The target is the bacterial ferrous iron transporter FeoA subunit domain protein.

Target sequence: MSISLDRIPAGKIVRILRIEGGLRCRQCLADLGVLPGETIKIIRSAPFAGPILAEVNGTKFMLGRGMATKVIVEDID

Starting antibody Fv, numbered sequentially along its heavy (HC) and light (LC) chains: VH: QVQLQESGPGLVKPSETLSLTCTVSGFSVSDYSLHWVRQAPGKGLEWLGVIYSGGETFYNTPFTSRLTISVDTSKNQFSLKLSSVTAADTAVYYCARSSTRPLDHWGQGTLVTVSS VL: EIVLTQSPDFQSVTPKEKVTITCRASQSVERFLHWYQQKPDQSPKLLIKNISQSVSGIPSRFSGSGSGTDFTLTINSLEAEDAATYYCQQRLKAPETFGQGTKLEIK

The two are predicted to dock like this:
């Protein structure tokens, strides 16, 4: 079942299925390596809609919850 | 009970399009990731691609220009089309599903021969 | 692209013996390493998931171990029916990949 990335708890690794957003949104996420078919690890999820510390291909970055809602993922774990 | 079954022509001429259908029962194609895997005679397993439950596809690198995987939810089926085939595409073709579990259910496979 | 290399390619074995098959990944696959058994003229069957987790209906003589890049499938007391080809698979990154296979024959 697919859900948005903002709903994935810390410690999970999930597969990126698609980005629901405009071209600019998709380009920003692509620059971070957030692309369909890649996996993303949630390292830390701040409480109460705080930012998410994530990792793709060894690169760590912070992602705001607004942007995370546009990343549709599948649980493979 | 979960079942997958491949169907389609067993013989395809070079340069034409190989077309296969996987008919499933015991689950909905919309709830799982759906894969095609092939095995040339006497060789190992080769992953071809997937259509994820959200509709996005990913094709193995050698096949990105020739492979199409699609879903027909009304018939509870998914399909493979491989264009411009050659003798190297002769193989047993398997459909399979995944979710949080790896490829836990496979079809029985169908042999497709590419020959003049 | 993550390449999985199995060893050995082929092994002739005697019933009741302990058999080990290795799988080495070109980069870490975390816990997303799985094993399949394929008997002649049959489709593959899931044998072990996530390195070492059992699968319903699979005999307890099959076990898996390893971490990161180095993995082992063990058959603790080989049965004649275990003559098959065994494949490792990674699912961490698409394209998902299989090892080249290890064929076991009964002596």
């Amino acid at each position: 079942m697919s859900i948005s990335l903002d709903r994935i708890p810390a410690g999970k690794i999930v597969r990126i299925l698609r980005i629901e957003g405009g071209l600019r949104c998709r380009q920003c996420l692509a620059d971070l390596g957030v692309l369909p078919g890649e996996t993303i690890k949630i390292i830390r999820s701040a409480p109460f809609a705080g930012p998410i510390l994530a990792e793709v291909n060894g690169t760590k970055f912070m992602l705001g919850r607004g942007m995370a809602t546009k990343v549709i993922v599948e649980d493979i774990d | 009970q979960v079942q997958l079954q491949e169907s389609g022509p067993g013989l395809v001429k070079p340069s034409e399009t190989l077309s296969l259908t996987c008919t499933v029962s015991g689950f909905s194609v919309s709830d799982y990731s759906l894969h095609w895997v092939r095995q040339a005679p006497g060789k190992g397993l080769e992953w071809l691609g997937v259509i994820y439950s959200g509709g996005e596809t990913f094709y193995n690198t050698p096949f990105t220009s020739r492979l199409t995987i699609s879903v027909d939810t009304s018939k509870n089926q998914f399909s493979l089309k491989l264009s411009s085939v050659t003798a190297a595409d002769t193989a047993v073709y398997y459909c399979a599903r995944s979710s949080t579990r790896p490829l836990d259910h496979w079809g029985q496979g169908t042999l497709v021969t590419v020959s003049s | 692209e993550i390449v999985l290399t199995q060893s050995p390619d082929f092994q002739s074995v005697t019933p009741k013996e302990k058999v080990t098959i290795t799988c080495r990944a070109s980069q870490s696959v975390e816990r997303f390493l799985h094993w399949y058994q394929q008997k002649p003229d049959q489709s593959p069957k899931l044998l072990i998931k996530n390195i070492s987790q059992s699968v319903s209906g699979i005999p307890s003589r099959f076990s898996g171990s390893g971490s990161g890049t180095d993995f082992t499938l063990t058959i603790n007391s080989l049965e004649a029916e275990d003559a098959a080809t065994y494949y490792c698979q990674q699912r961490l990154k698409a394209p998902e990949t299989f090892g080249q296979g290890t064929k076991l024959e009964i002596k």

Every structure and change in binding here is a computer prediction, not a measurement.

Our first trial takes HC serine 99 to valine, HC threonine 100 to asparagine and LC lysine 93 to tyrosine, and it ranks far worse than the start, our baseline. The original residues only graze the target: HC Ser99 at Asp75, HC Thr100 along Asp75 to Asp77, and LC Lys93 near Arg15, Glu38 and Asn57. The variant cannot be placed reliably on the target, and such light contacts do not explain the loss.

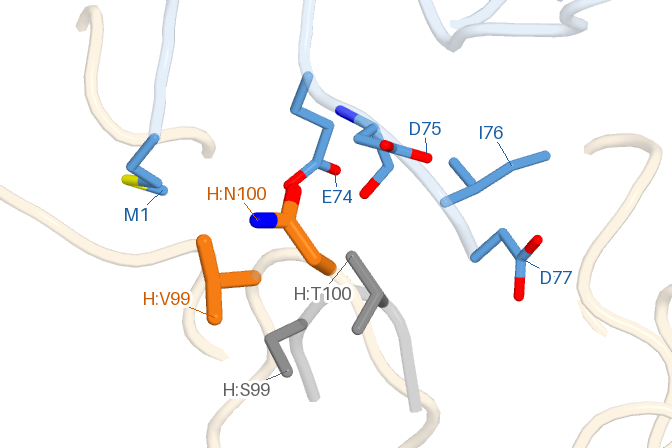
HC threonine 100 to asparagine and serine 99 to valine near target Glu74 to Asp77, with old side chains gray, new ones orange and target residues blue. The close-ups each come from a single predicted structure, whose polar contacts are dashed; the description keeps to bonds found in a majority of the models.

Next, HC serine 53 to tyrosine, on its own, is expected to hurt. The serine, in CDR-H2, brushes target Met1, Ser2 and Glu74. A bulky ring may be awkward among these particular neighbours, but without a dependable structure that is a guess.

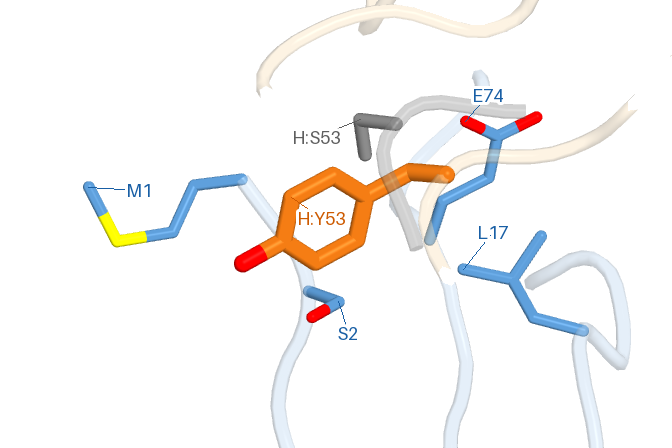
HC serine 53 to tyrosine beside target Met1, Ser2, Leu17 and Glu74.

Pairing HC glutamate 56 to phenylalanine with LC arginine 91 to valine gives a large predicted loss. In the baseline, HC Glu56 rests against target Leu17 and Arg18, while LC Arg91 makes a backbone hydrogen bond to target Arg15, despite their like charges. Both substitutions replace a charge with a hydrophobic group, but the new binding arrangement is uncertain, and we cannot blame either alone.

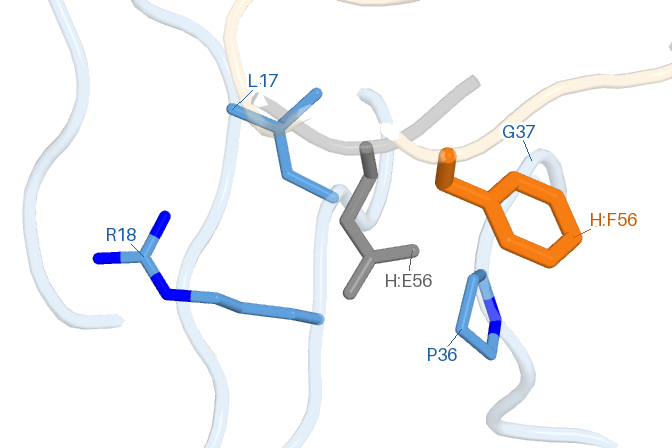
HC glutamate 56 to phenylalanine with target Leu17, Arg18, Pro36 and Gly37.

Now take HC serine 53 to tyrosine, HC glutamate 56 to valine and LC alanine 94 to leucine. This combination ranks better and becomes the baseline. In CDR-L3, the alanine hardly reached target Arg15 and Gly37, whereas the longer leucine packs against both. HC Tyr53 only skims target Ser2, and HC Val56 loosens the contact with target Leu17 and Arg18. Elsewhere, LC Arg31 gains packing against target Asp77, while target Arg15 loses its packing with HC Tyr52 and its salt bridge with LC Glu96. Since the tyrosine alone ranked worse, the gain seems to need one or both companions. Filling space with leucine is a plausible reason, though it is not tested separately.

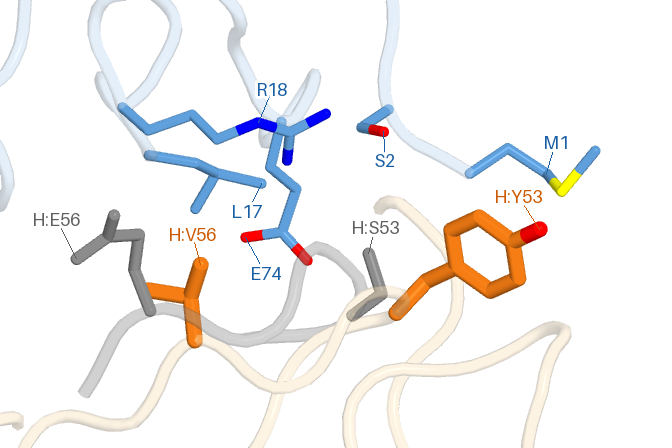
HC serine 53 to tyrosine and glutamate 56 to valine near target Ser2, Leu17 and Arg18.

HC phenylalanine 58 to leucine, HC threonine 100 to lysine and LC glutamate 30 to serine together come out far behind in the prediction. Each alters a packing contact: HC Phe58 with target Pro36 and Gly37, HC Thr100 with target Asp75, and LC Glu30 with target Ile13. Leucine and serine may cover less surface than the residues they replace, but there is no trustworthy complex to show it.

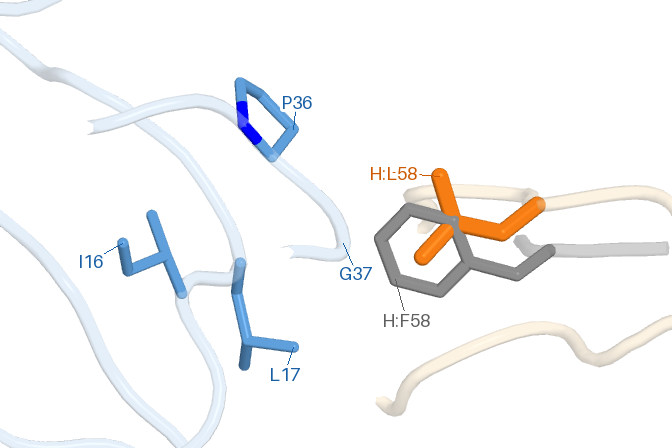
HC phenylalanine 58 to leucine beside target Ile16, Leu17, Pro36 and Gly37.

Within CDR-L3, we have LC arginine 91 to threonine, lysine 93 to serine and leucine 94 to arginine, which rank far worse. In the baseline, LC Lys93 hydrogen bonds to target Asn57, and the other two residues contact target Arg15. The variant's placement is unresolved. Serine may be too short to keep the lysine's bond, and arginine at LC 94 would bring a positive charge up to target Arg15.

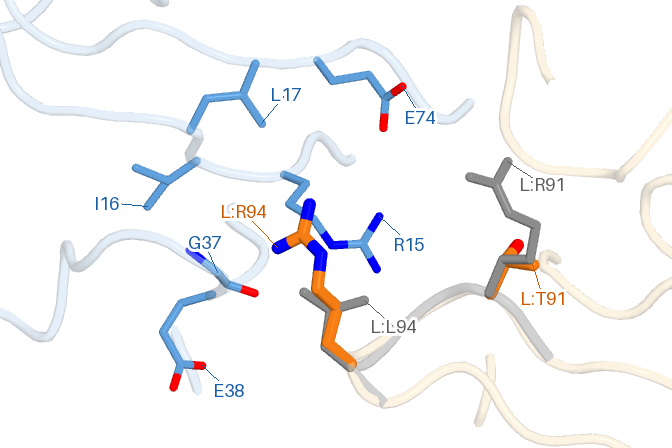
LC leucine 94 to arginine and arginine 91 to threonine, laid onto the earlier design's pose, near target Arg15, Gly37 and Glu38.

With HC serine 99 to asparagine, LC leucine 92 to phenylalanine and LC lysine 93 to serine, the prediction is essentially level, so the baseline stays. LC Phe92 keeps the leucine's contacts, adding packing against target Ile13 and a backbone hydrogen bond to target Thr39. Against that, LC Ser93 gives up the bond to target Asn57, and LC Arg31 loses its bond to the backbone of target Gly11. HC 99 stays peripheral. The gains and losses may simply cancel.

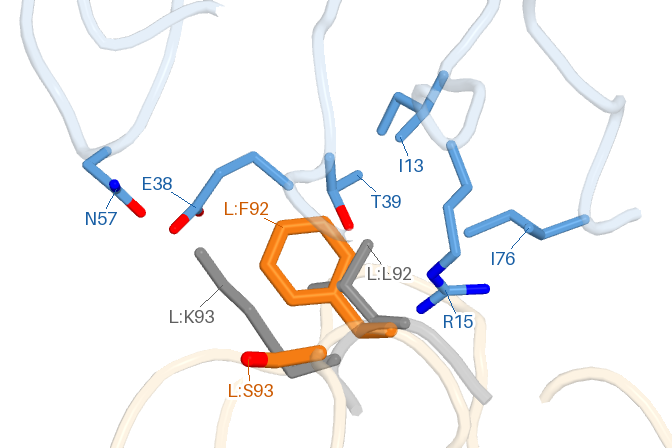
LC leucine 92 to phenylalanine and lysine 93 to serine with target Ile13, Arg15, Thr39 and Asn57.

The next trial combines HC threonine 100 to asparagine, LC lysine 93 to serine and LC leucine 94 to arginine, and is expected to hurt badly. No clear structure emerges to show what becomes of the old contacts with target Asp75, Asn57, Arg15 and Gly37. LC Ser93 has already appeared in a level variant, while both variants with LC Arg94 fall steeply, so suspicion leans toward the arginine.

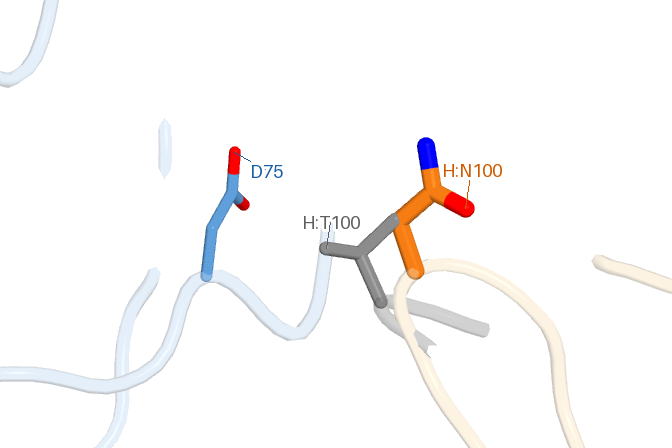
HC threonine 100 to asparagine, laid onto the earlier design's pose, beside target Asp75.

Changing HC aspartate 31 to proline, HC tyrosine 52 to lysine and LC phenylalanine 32 to valine brings a predicted loss. HC 31 has no lasting target contact either way. HC Tyr52 hydrogen bonds to target Arg15 and Glu74 and lies against Leu17 and Glu74. The lysine forms a salt bridge with that glutamate, but loses the Leu17 contact and sits near the like charge of Arg15. Meanwhile, LC Val32 scarcely reaches target Ile13, Ile76 and Asp77, which the ring covered. New contacts elsewhere, including a salt bridge from LC Glu30 to target Lys41, apparently do not compensate.

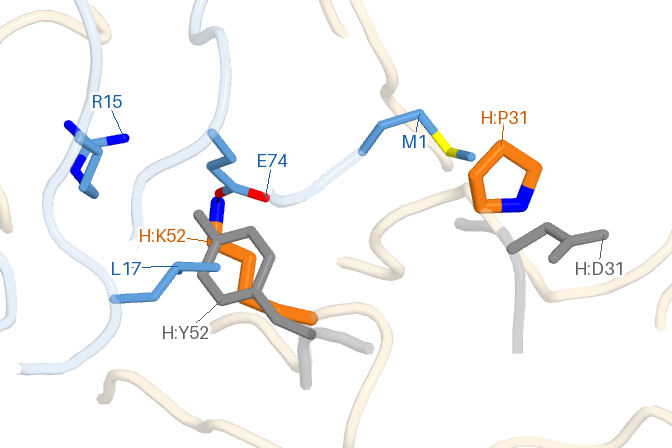
HC tyrosine 52 to lysine and aspartate 31 to proline with target Met1, Arg15, Leu17 and Glu74.

HC valine 56 to methionine, HC serine 99 to tyrosine and LC arginine 31 to tyrosine rank much worse as a group. The two HC positions have little contact to lose, but LC Arg31 bonds to the backbone of target Gly11 and forms a salt bridge with target Asp77. Tyrosine cannot supply that charge, and extra bulk at HC 99 might also interfere. The modelled complex is too uncertain to decide.

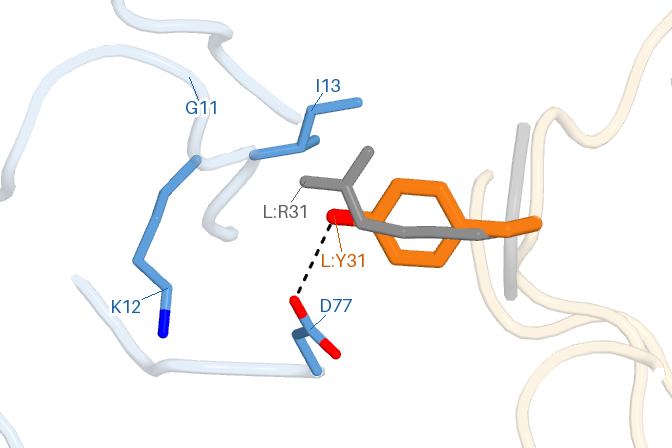
LC arginine 31 to tyrosine near target Gly11, Lys12, Ile13 and Asp77.

Now consider HC threonine 100 to lysine alone. It is a predicted gain, and we carry it forward. This CDR-H3 residue still packs against target Asp75 and now forms a salt bridge with it, which seems to outweigh the nearby positive charge of target Lys12. HC Tyr52 also regains its packing against target Arg15, and the charge of LC Arg91 no longer crowds that arginine. The earlier loss with this same lysine therefore points to its companions, HC Leu58 or LC Ser30.

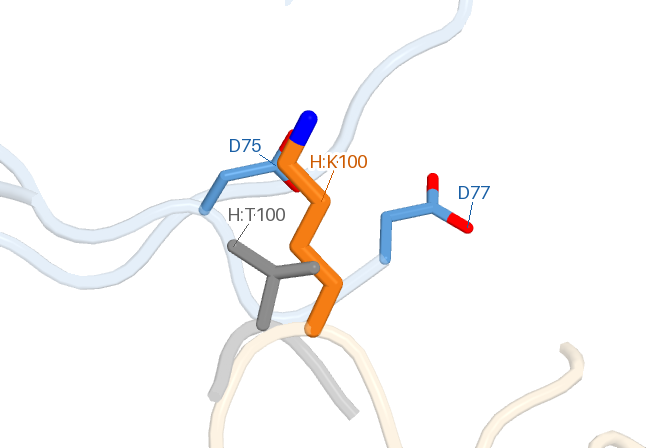
HC threonine 100 to lysine beside target Asp75 and Asp77.

On that baseline, LC arginine 31 to histidine with LC leucine 94 to glutamate comes out far behind in the prediction. Histidine, shorter and mostly uncharged, is unlikely to preserve the bonds to target Gly11 and Asp77. Glutamate might look like a partner for target Arg15, but it replaces a nonpolar contact with that residue and Gly37. Lacking a credible structure, we cannot separate these effects.

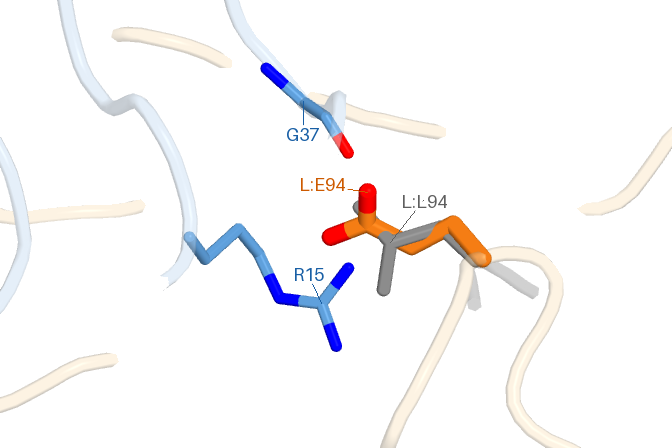
LC leucine 94 to glutamate beside target Arg15 and Gly37.

For HC phenylalanine 58 to leucine, HC serine 99 to aspartate and LC leucine 92 to asparagine, the predicted loss is large. HC Ser99 has no stable contact here, but HC Phe58 covers target Pro36 and Gly37, and LC Leu92 lies against target Ile13 and Thr39. Weakening two nonpolar contacts at once could account for it, although the variant settles into no definite position.

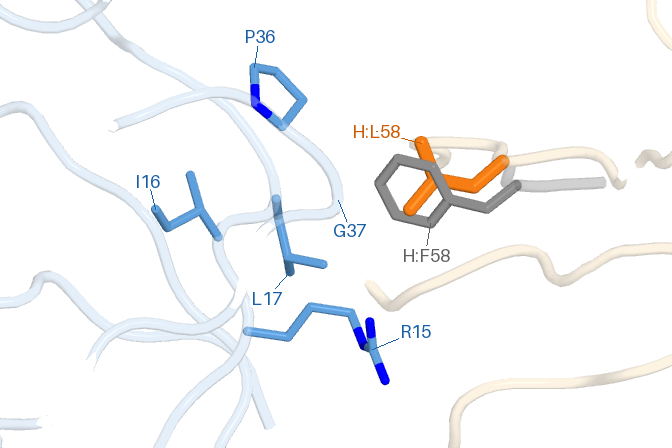
HC phenylalanine 58 to leucine with target Arg15, Leu17, Pro36 and Gly37.

HC phenylalanine 58 to glutamate, by itself, is expected to hurt severely. The new complex is uncertain, but here one substitution is responsible. Target Pro36 and Gly37 offer a ring and a stretch of backbone for an aromatic face to rest on, with no charge to pair with glutamate. Both variants with leucine here also ranked far worse, consistent with a preference for phenylalanine's broad, flat surface.

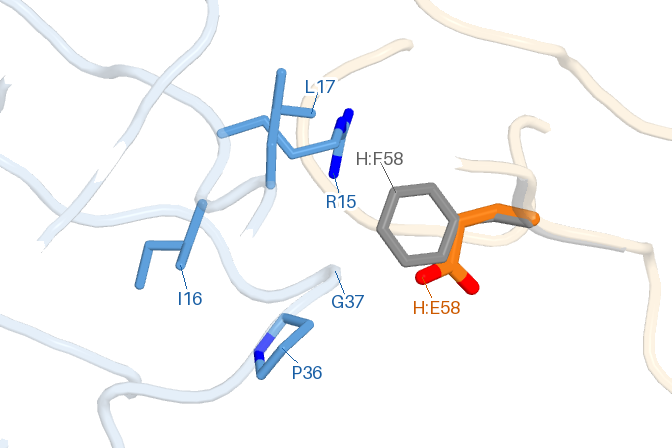
HC phenylalanine 58 to glutamate, laid onto the earlier design's pose, near target Leu17, Pro36 and Gly37.

Next come HC lysine 100 to arginine and LC arginine 91 to threonine. The pair comes out ahead in the prediction, and both join the baseline. HC Arg100 trades the salt bridge with target Asp75 for a hydrogen bond to the backbone of target Ile13 and packing against Ile76, a role suited to its long reach and flat, hydrogen-donating tip. LC Thr91 keeps the backbone bond to target Arg15 without carrying a charge. Around them, HC Tyr53 gains packing against target Ser2 and Leu17, though HC Arg101 now sits near the like charge of target Arg15, and some contacts go, including the salt bridge from LC Arg31 to target Asp77. Neither substitution can take sole credit.

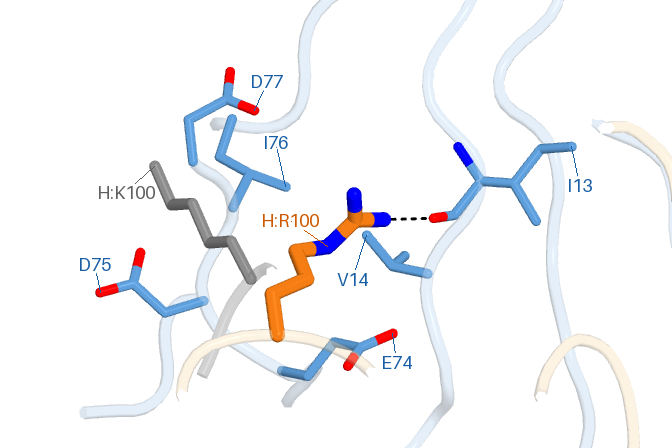
HC lysine 100 to arginine with target Ile13, Val14, Asp75 and Ile76.

LC phenylalanine 32 to valine, now alone, ranks far worse. The CDR-L1 ring lies against target Ile13, while valine makes no persistent target contact. Both side chains are hydrophobic, so the likely issue is reach, which also fits the earlier variant containing this valine.

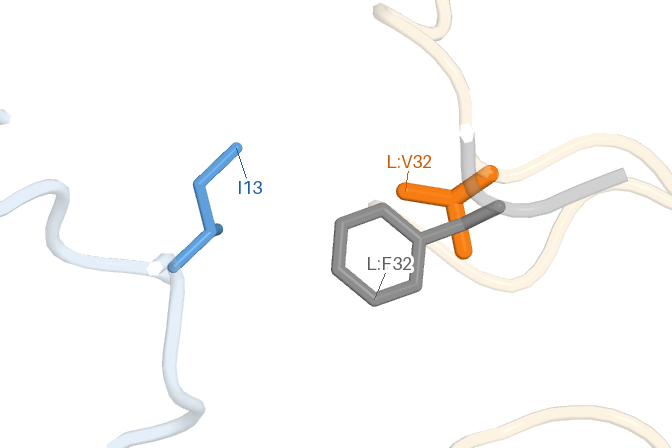
LC phenylalanine 32 to valine beside target Ile13.

Taking HC tyrosine 53 to serine, HC arginine 101 to leucine and LC lysine 93 to serine produces a steep predicted loss. HC Ser53 only brushes the target, where the tyrosine covered Met1, Ser2 and Leu17. HC Leu101 loses the salt bridge with target Glu74, and LC Ser93 loses the bond to target Asn57. HC Arg100 also shifts from target Ile13 and Ile76 to Asp75. Together these changes seem to outweigh any relief from removing a positive charge near target Arg15.

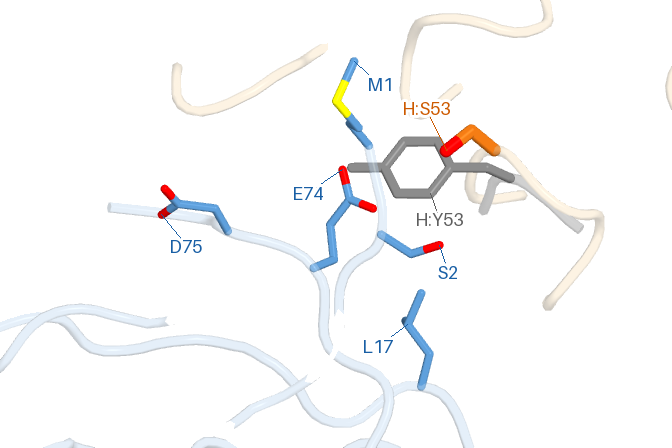
HC tyrosine 53 to serine near target Met1, Ser2, Leu17 and Glu74.

HC tyrosine 52 to serine, HC phenylalanine 58 to glutamine and LC lysine 93 to leucine are expected to hurt greatly. This removes two rings that between them cover target Arg15, Leu17, Pro36 and Gly37, along with the lysine that bonds to target Asn57. Lost packing is a reasonable explanation, though no reliable arrangement is found for the variant.

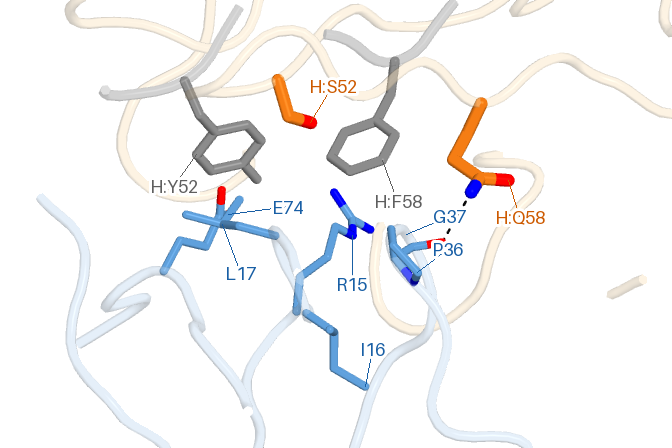
HC phenylalanine 58 to glutamine and tyrosine 52 to serine with target Arg15, Leu17, Pro36 and Gly37.

The best design overall carries HC Tyr53, Val56 and Arg100 with LC Thr91 and Leu94. It ranks far better than the start, and its interface is predicted with confidence.

Its sequence: VH: QVQLQESGPGLVKPSETLSLTCTVSGFSVSDYSLHWVRQAPGKGLEWLGVIYYGGVTFYNTPFTSRLTISVDTSKNQFSLKLSSVTAADTAVYYCARSSRRPLDHWGQGTLVTVSS VL: EIVLTQSPDFQSVTPKEKVTITCRASQSVERFLHWYQQKPDQSPKLLIKNISQSVSGIPSRFSGSGSGTDFTLTINSLEAEDAATYYCQQTLKLPETFGQGTKLEIK

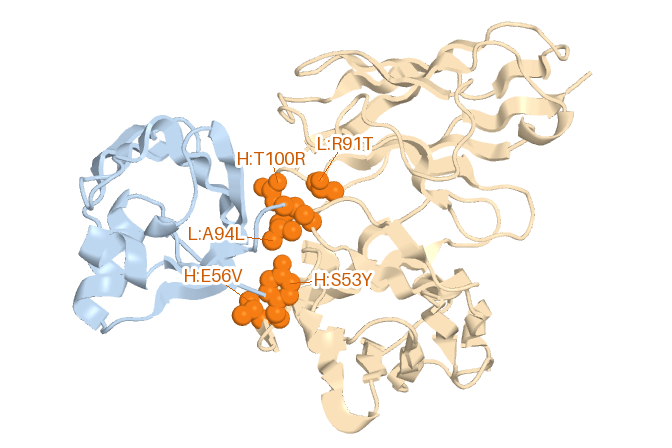
The whole final complex, with the target pale blue, the binder pale orange and side chains that differ from the start as orange spheres.

So what does this target want? The predictions favor aromatic rings at HC 58, over target Leu17, Pro36 and Gly37, and at LC 32, against target Ile13. They also favor a long, positive side chain at HC 100, whether lysine reaching target Asp75 or arginine reaching the backbone of target Ile13. Single substitutions support all three positions.

The remaining advice rests on combined substitutions and modelled contacts. Around target Arg15, the favored arrangement has HC Tyr52, a nonpolar LC Leu94, an acidic LC Glu96 and backbone bonds from LC 91 and 92. HC Arg101 pairs with target Glu74 and LC Lys93 with target Asn57, while the value of HC Tyr53 depends on context. The predictions argue against shrinking the rings at HC 52, HC 58 and LC 32 or swapping them for charged residues and, less firmly, against putting either charge at LC 94.